Tuning an antibody Fv against a Glomeromycetes Reelin domain-containing protein

A proline, the second of an adjacent pair in a surface loop, sat at the heart of this site, with both antibody chains gathered around it. The target was a Reelin domain-containing protein from Glomeromycetes, possibly just one domain of it. All structures and binding effects here were model predictions, and experiments might disagree.

Target: MKLSVFSFLFHAIFFSSYAYGFYLRDTKIDLYRRDTTIDPNQCTATARESHRSVTVILINEIDYNITYSTHILNWGVWASVACDPSQTIYPSLPINQSETFSAVSNGFLTGTEGKVTFSIDDKKTPPNTFSIYWDNPFSGSNEYSVEMSNTNLYDYQIPPGAGVGDNAVYQVTISKSA

Starting Fv: VH: QVQLQESGAELVRPGASVKLSCKASGYTDSKAYMNWVKQRPGQGLEWIGNIRPSNGYTNYNQKFKDKATLTVDKSSNTAYIQLSSPTSEDSAVYYCTRWDGPKAYWGQGTTLTVSA VL: DIQLTQSPALMSASPGEKVTMTCSASSSVLVVYWYQQKPRSSPKPWIYLTDILASGVPARFSGSGSGTSYSLTISSMEAEDAATYYCQQTLSRPYTFGGGTKLELK

Backbone model:
Amino acid sequence: MKLSVFSFLFHAIFFSSYAYGFYLRDTKIDLYRRDTTIDPNQCTATARESHRSVTVILINEIDYNITYSTHILNWGVWASVACDPSQTIYPSLPINQSETFSAVSNGFLTGTEGKVTFSIDDKKTPPNTFSIYWDNPFSGSNEYSVEMSNTNLYDYQIPPGAGVGDNAVYQVTISKSA
Amino acid sequence: QVQLQESGAELVRPGASVKLSCKASGYTDSKAYMNWVKQRPGQGLEWIGNIRPSNGYTNYNQKFKDKATLTVDKSSNTAYIQLSSPTSEDSAVYYCTRWDGPKAYWGQGTTLTVSA
Amino acid sequence: DIQLTQSPALMSASPGEKVTMTCSASSSVLVVYWYQQKPRSSPKPWIYLTDILASGVPARFSGSGSGTSYSLTISSMEAEDAATYYCQQTLSRPYTFGGGTKLELK
Repeated sequence: MKLSVFSFLFHAIFFSSYAYGFYLRDTKIDLYRRDTTIDPNQCTATARESHRSVTVILINEIDYNITYSTHILNWGVWASVACDPSQTIYPSLPINQSETFSAVSNGFLTGTEGKVTFSIDDKKTPPNTFSIYWDNPFSGSNEYSVEMSNTNLYDYQIPPGAGVGDNAVYQVTISKSA
Repeated sequence: QVQLQESGAELVRPGASVKLSCKASGYTDSKAYMNWVKQRPGQGLEWIGNIRPSNGYTNYNQKFKDKATLTVDKSSNTAYIQLSSPTSEDSAVYYCTRWDGPKAYWGQGTTLTVSA
Repeated sequence: DIQLTQSPALMSASPGEKVTMTCSASSSVLVVYWYQQKPRSSPKPWIYLTDILASGVPARFSGSGSGTSYSLTISSMEAEDAATYYCQQTLSRPYTFGGGTKLELK
């Protein structure tokens, strides 16, 4: 019995959506960039419709803008265009502002695991950066970490309740440490 | 299990500087900031500020910037709040509170009375 | 500063009654925290991140809301629920609290 090309394409999308998601994100980015009607709370609501999700609320309490740099999604996809950090943190996250991004599981028996890297527009060469890593596996415990390029200048705070459950939320405040 | 033990009740005269303490024990995350919260009798809660224990970096509510000074002693895991030139408006319960992993922890509160 | 306004300031409920209190923000916050405080005690964390119950909080409690409007609900009032409840935002410094809702048993 042969698998149909149609069935294979659906499975490839779900299990290898990292590559297809990238192409689709680039196309969607071109079409939906600068949509000022995106509601950050809608991103959280959309993510919670999935079996597994991670929502990050990024809060800028430093003296510089924060700029999206790059990401890795090992598992899962962004919950929507409104949840893609390259879209929600555009052109930058200004001082005293916050933005949300969310990743969701995109297949049978899967979770979401990824990392987003941001730069701090602090006029250093190279600029200081930080990254937020999450793993919300299909089975097992949720994990997260935040890495900073210069902990003498910058730090982070995460209030309680972070990482709880299948639809985990991480409120991450970036602050000065000096 | 994180425990926050605050210093005992204080009775001071107006203008006499006072320093309250909060000793942390049993904590698992050294990155957690220590927050201070004021509650006047029969009134709500006000966030005063916080301090990073590892290096003493502080953030203040501007309302309290000229009233409160937050410090830490890393060797004893103790945070302090010093109130300058206290008045009757500074009579309150002062709480220390810490976000440490999945939980929030609160001290028992220190009652400060500034007698007229 | 983001101001949080809690309503009502004072309310009463009989055992078994559904209780709902609100927390309204002066600008959009993404989540709120709720605390329960009884006389002569420190505030107890009650609900994290809008809707995650703290350890030991009975399942009759729930939280909801988005944007500028949040609520705490007790599905069926019990005598031990009589307390003052505070909401807090942690989106923007200073991390402000609401004025509280005092819930009394009737």

Binder residues are marked VH or VL and numbered sequentially along each chain, not by an antibody scheme. Unmarked residues are the target's.

Round 1 tried VH K103R/VL R93G. VH K103 had only grazed P160, while VL R93 lay against E61 and formed a salt bridge with it. The pair came out far behind the start in the prediction. VH R103 stayed peripheral, and VL G93 held E61 only through a backbone hydrogen bond. Losing side-chain packing there may have been the cost.

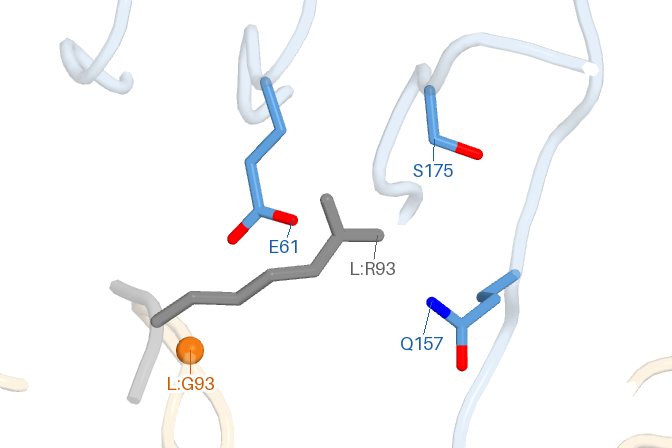
VL R93G near E61, Q157 and S175, with the old side chain gray, the new one orange and target residues blue. Each close-up shows one of several predicted models, with close polar atoms joined by dashes; the description keeps to bonds found in a majority of the models.

Round 2 made VL L49Y/I52Y, where the leucine had rested on G161 and V169 and the isoleucine on V164. The predicted effect was strongly negative. VL Y49 additionally reached A162 and hydrogen-bonded to the Q171 backbone, and VL Y52 still met V164. These contacts did not explain the drop, though the rings may have been too bulky.

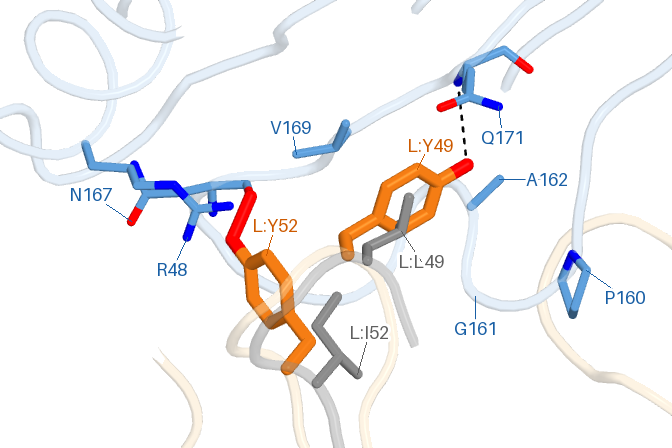
VL L49Y/I52Y with G161, A162, V169 and Q171.

In round 3 came VL Y33L/L49M. The tyrosine had covered P159 and P160 and hydrogen-bonded to the P160 backbone, and the leucine had touched G161 and V169. This was a much poorer predicted binder. VL L33 kept only P160, and VL M49 traded V169 for A162. Aromatic rings stack well on proline, so removing one plausibly hurt.

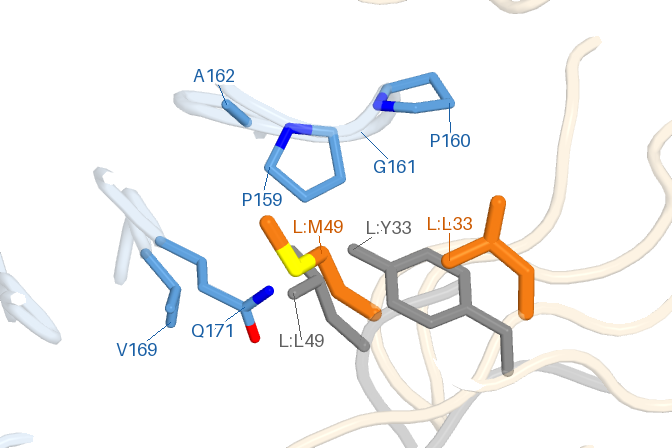
VL Y33L/L49M beside P159, P160, G161 and V169.

Round 4 tested VH Y57K/P102T. VH Y57 had lain along K176, S177 and A178, and VH P102 had shared a backbone hydrogen bond with G161. The variant came out behind in the prediction. VH T102 kept that bond, while VH K57 bonded to the K176 backbone but left A178. A flexible cation may have suited this lysine-bearing tail less than a flat ring.

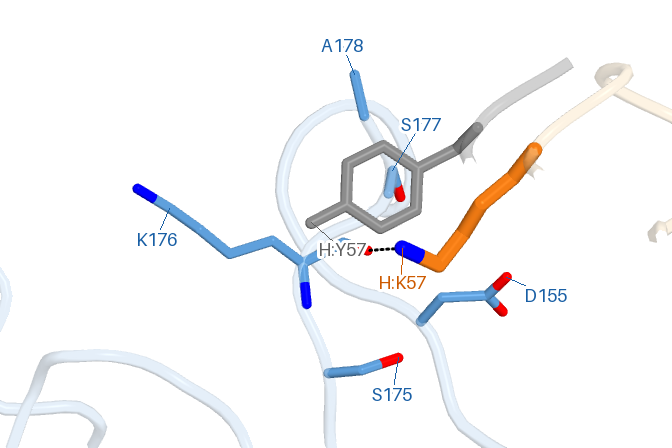
VH Y57K alongside K176, S177 and A178.

Round 5 paired VL V29S/L49W, replacing a valine that brushed N41 and the leucine on G161 and V169. Predicted binding fell far behind. The complex could not be placed reliably, so crowding by tryptophan was only a guess.

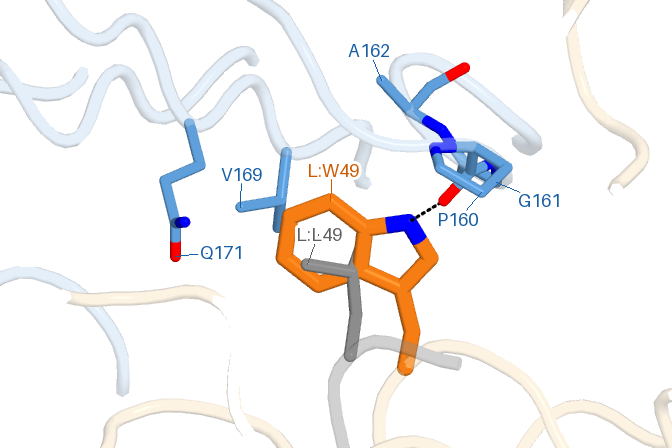
VL L49W near P160, G161 and V169.

Round 6 introduced VH N55E/A104I. The asparagine had hydrogen-bonded to the S177 backbone, and the alanine had sat against P160. The predicted effect was heavily negative, and the binding geometry was too uncertain to interpret. Glutamate near acidic D155, or extra bulk at P160, could have been responsible.

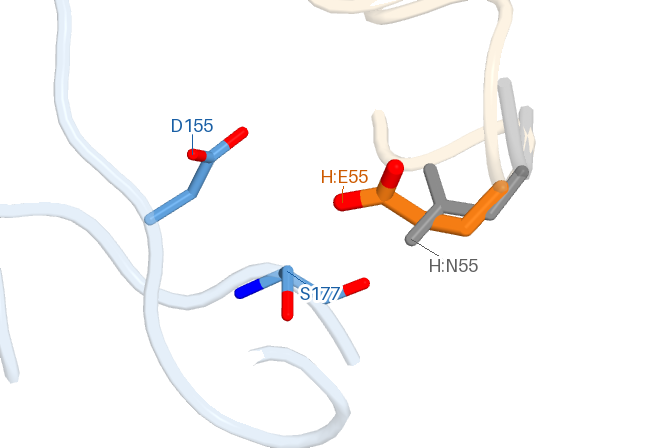
VH N55E, overlaid on the earlier design's pose, with D155 and S177.

Round 7 combined VH Y33L/P102T. VH Y33 had pressed on Q157 and hydrogen-bonded to S175, and VH P102 had made the backbone bond to G161. This came out ahead in the prediction and became the best design so far. VH L33 stayed on Q157, while VH T102 lost the G161 bond and merely skimmed P160. VH R52 gained hydrogen bonds to S175 and the K176 backbone, and the VH K31 backbone bonded to Q157. The smaller leucine perhaps let these neighbours settle in, though neither substitution was tested alone.

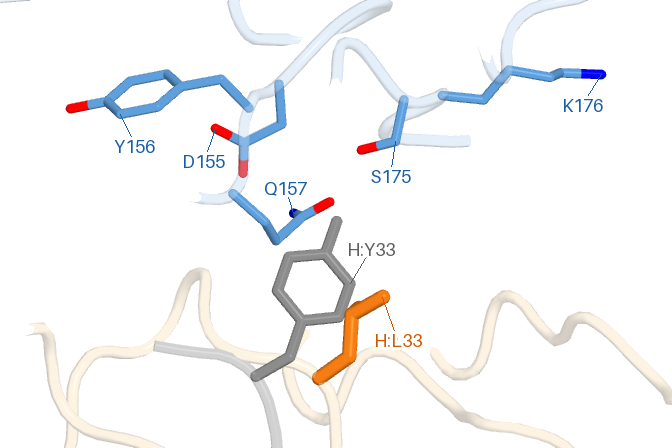
VH Y33L among D155, Q157, S175 and K176.

On that new background, round 8 tried VH R52K/Y57K. The arginine had bridged to D155, packed against it and S177, and bonded to S175 and K176, while the tyrosine covered K176 and A178. The result was a poorer predicted binder. VH K52 kept the salt bridge and found the Y156 backbone but lost the other bonds, and VH K57 lay along the tail. Lysine probably could not replace arginine's broad hydrogen-bonding group, and losing the ring may also have mattered.

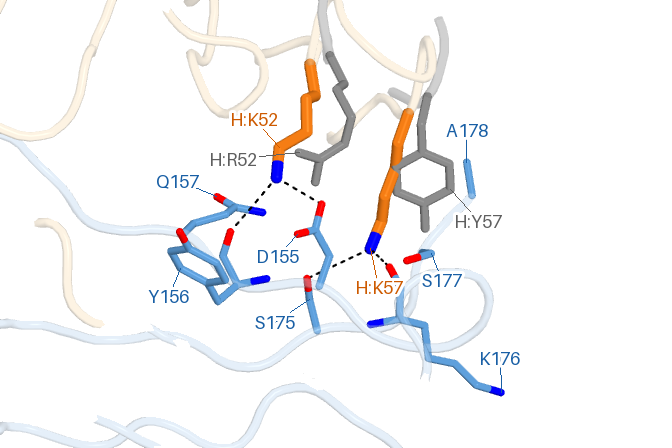
VH R52K/Y57K with D155, S175 and K176, the old binder overlaid on the new pose.

Round 9 made VL Y48M/I52H, where the framework tyrosine had leaned on P160 and G161 and the isoleucine on V164. The predicted effect was negative. Both replacements kept those partners, and VL H52 added a bond to the V164 backbone. The contacts offered no clear cause, though methionine may have covered the proline less well.

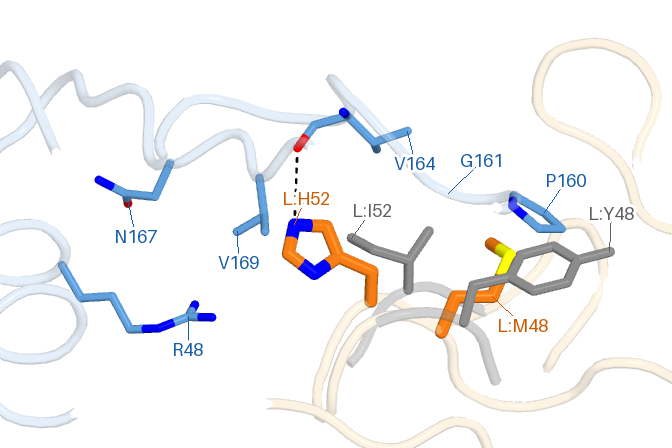
VL Y48M/I52H with P160, G161 and V164.

Round 10 brought VL I52M/R93Y, changing the V164 contact and the arginine paired with E61. It came out far behind in the prediction. No dependable pose emerged, so the cause stayed unclear.

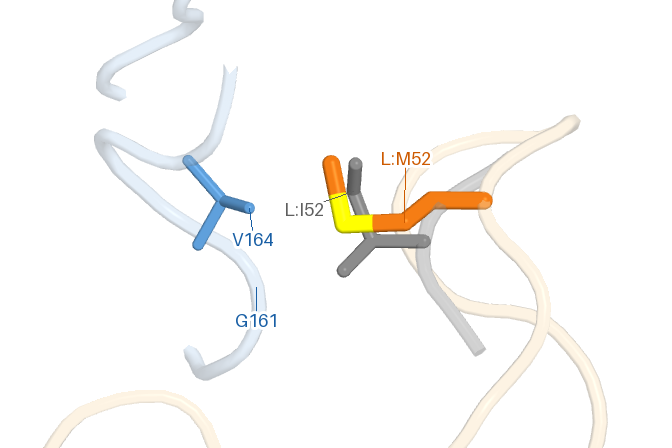
VL I52M near G161 and V164.

Round 11 tested VH K103G/VL I52L, at the lysine skirting P160 and the isoleucine on V164. Predicted binding was essentially unchanged, and the pair was not kept. VH G103 remained marginal, VL L52 touched G161 as well as V164, and VH W99 slipped off the prolines. Leucine apparently preserved the nonpolar fit.

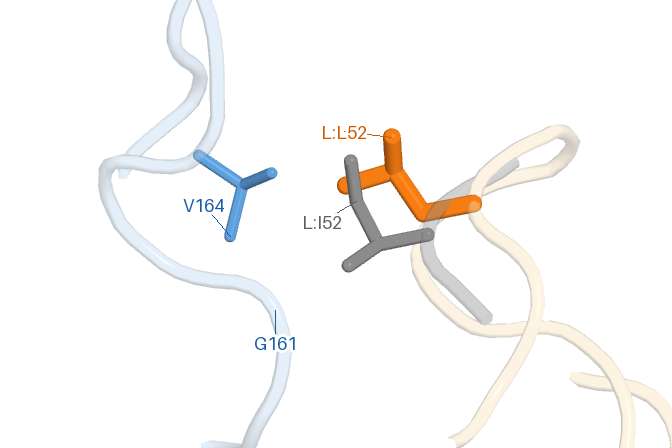
VL I52L with G161 and V164.

Round 12 tried VL I52Y/Y95S. The isoleucine had contacted V164, and the tyrosine had hydrogen-bonded to E61. A far poorer predicted binder resulted, without a trustworthy pose. Serine may have been too short to reach E61, or the new ring too large beside V164.

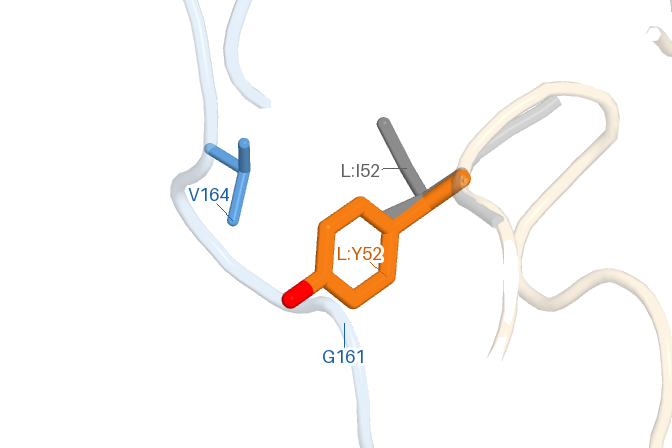
VL I52Y beside G161 and V164.

Round 13 made VL L30H/R93L. VL L30 had touched P40, I57 and T100, and VL R93 had packed and ion-paired with E61. The predicted effect was positive, making this the best design so far. VL H30 left P40, kept I57 and T100, and hydrogen-bonded to S98. VL L93 still packed on E61, and its backbone bonded to N96. Histidine likely suited this partly polar strand surface, and the salt bridge appeared dispensable, but the two effects could not be separated.

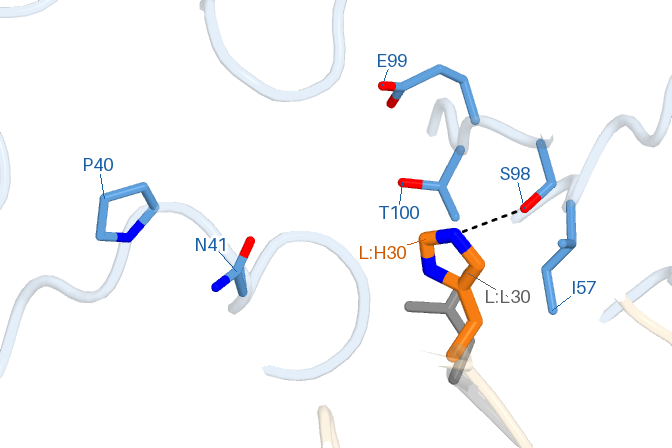
VL L30H with P40, I57, S98 and T100.

Round 14 applied VH Y57R/VL L93K to that design. The tyrosine had rested on K176 and A178, and the leucine had met E61 and N96. The variant came out behind in the prediction. The binder shifted, with VH R57 reaching N152 and S177, and VL K93 restoring a salt bridge to E61 and touching Q157. VH K31 lost its hold on D155 and Q157, and VH R52 lost S175, which may have outweighed the gains.

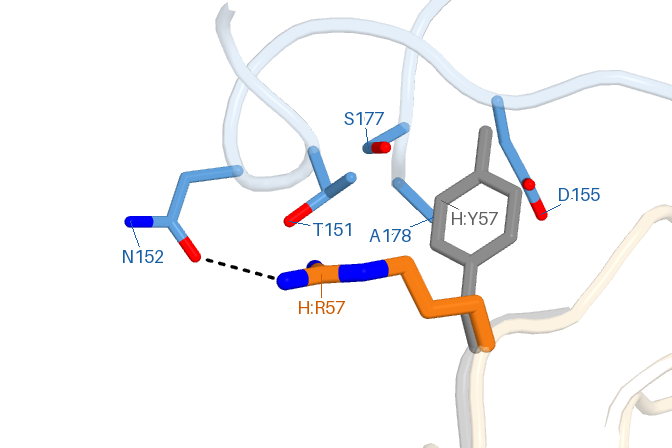
VH Y57R with N152, S177 and A178, the old binder overlaid on the new pose.

The best design overall came from round 13 and carried VH Y33L/P102T and VL L30H/R93L. It was a far better predicted binder than the start, with a confidently modelled interface.

Final Fv: VH: QVQLQESGAELVRPGASVKLSCKASGYTDSKALMNWVKQRPGQGLEWIGNIRPSNGYTNYNQKFKDKATLTVDKSSNTAYIQLSSPTSEDSAVYYCTRWDGTKAYWGQGTTLTVSA VL: DIQLTQSPALMSASPGEKVTMTCSASSSVHVVYWYQQKPRSSPKPWIYLTDILASGVPARFSGSGSGTSYSLTISSMEAEDAATYYCQQTLSLPYTFGGGTKLELK

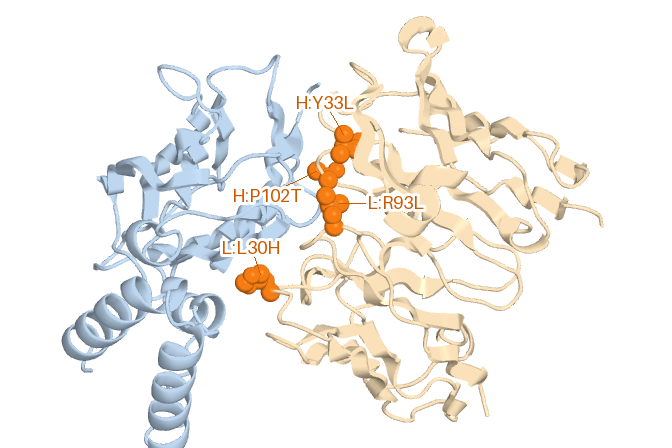
The whole final complex, target pale blue and binder pale orange, with side chains changed from the start as orange spheres.

Since substitutions always came in pairs, preferences at single positions remained inferences. The predictions favored aromatic cover for P159 and P160 from VL Y33, VL Y48 and VH W99, and modest aliphatic side chains near G161, V164 and V169: leucine at VL 49, and isoleucine or leucine at VL 52. Around D155, Q157 and the target's tail, they favored VH R52's salt bridge and hydrogen bonds, a compact VH L33, neutral VH N55 and aromatic VH Y57. Elsewhere they favored histidine at VL 30 by S98, and leucine at VL 93 with VL Y95 at E61, while VL D51 remained paired with R48. The things to avoid, by these predictions, were large rings at VL 49 or 52, cations at VH 57, and assuming that an extra hydrogen bond or salt bridge meant a better design.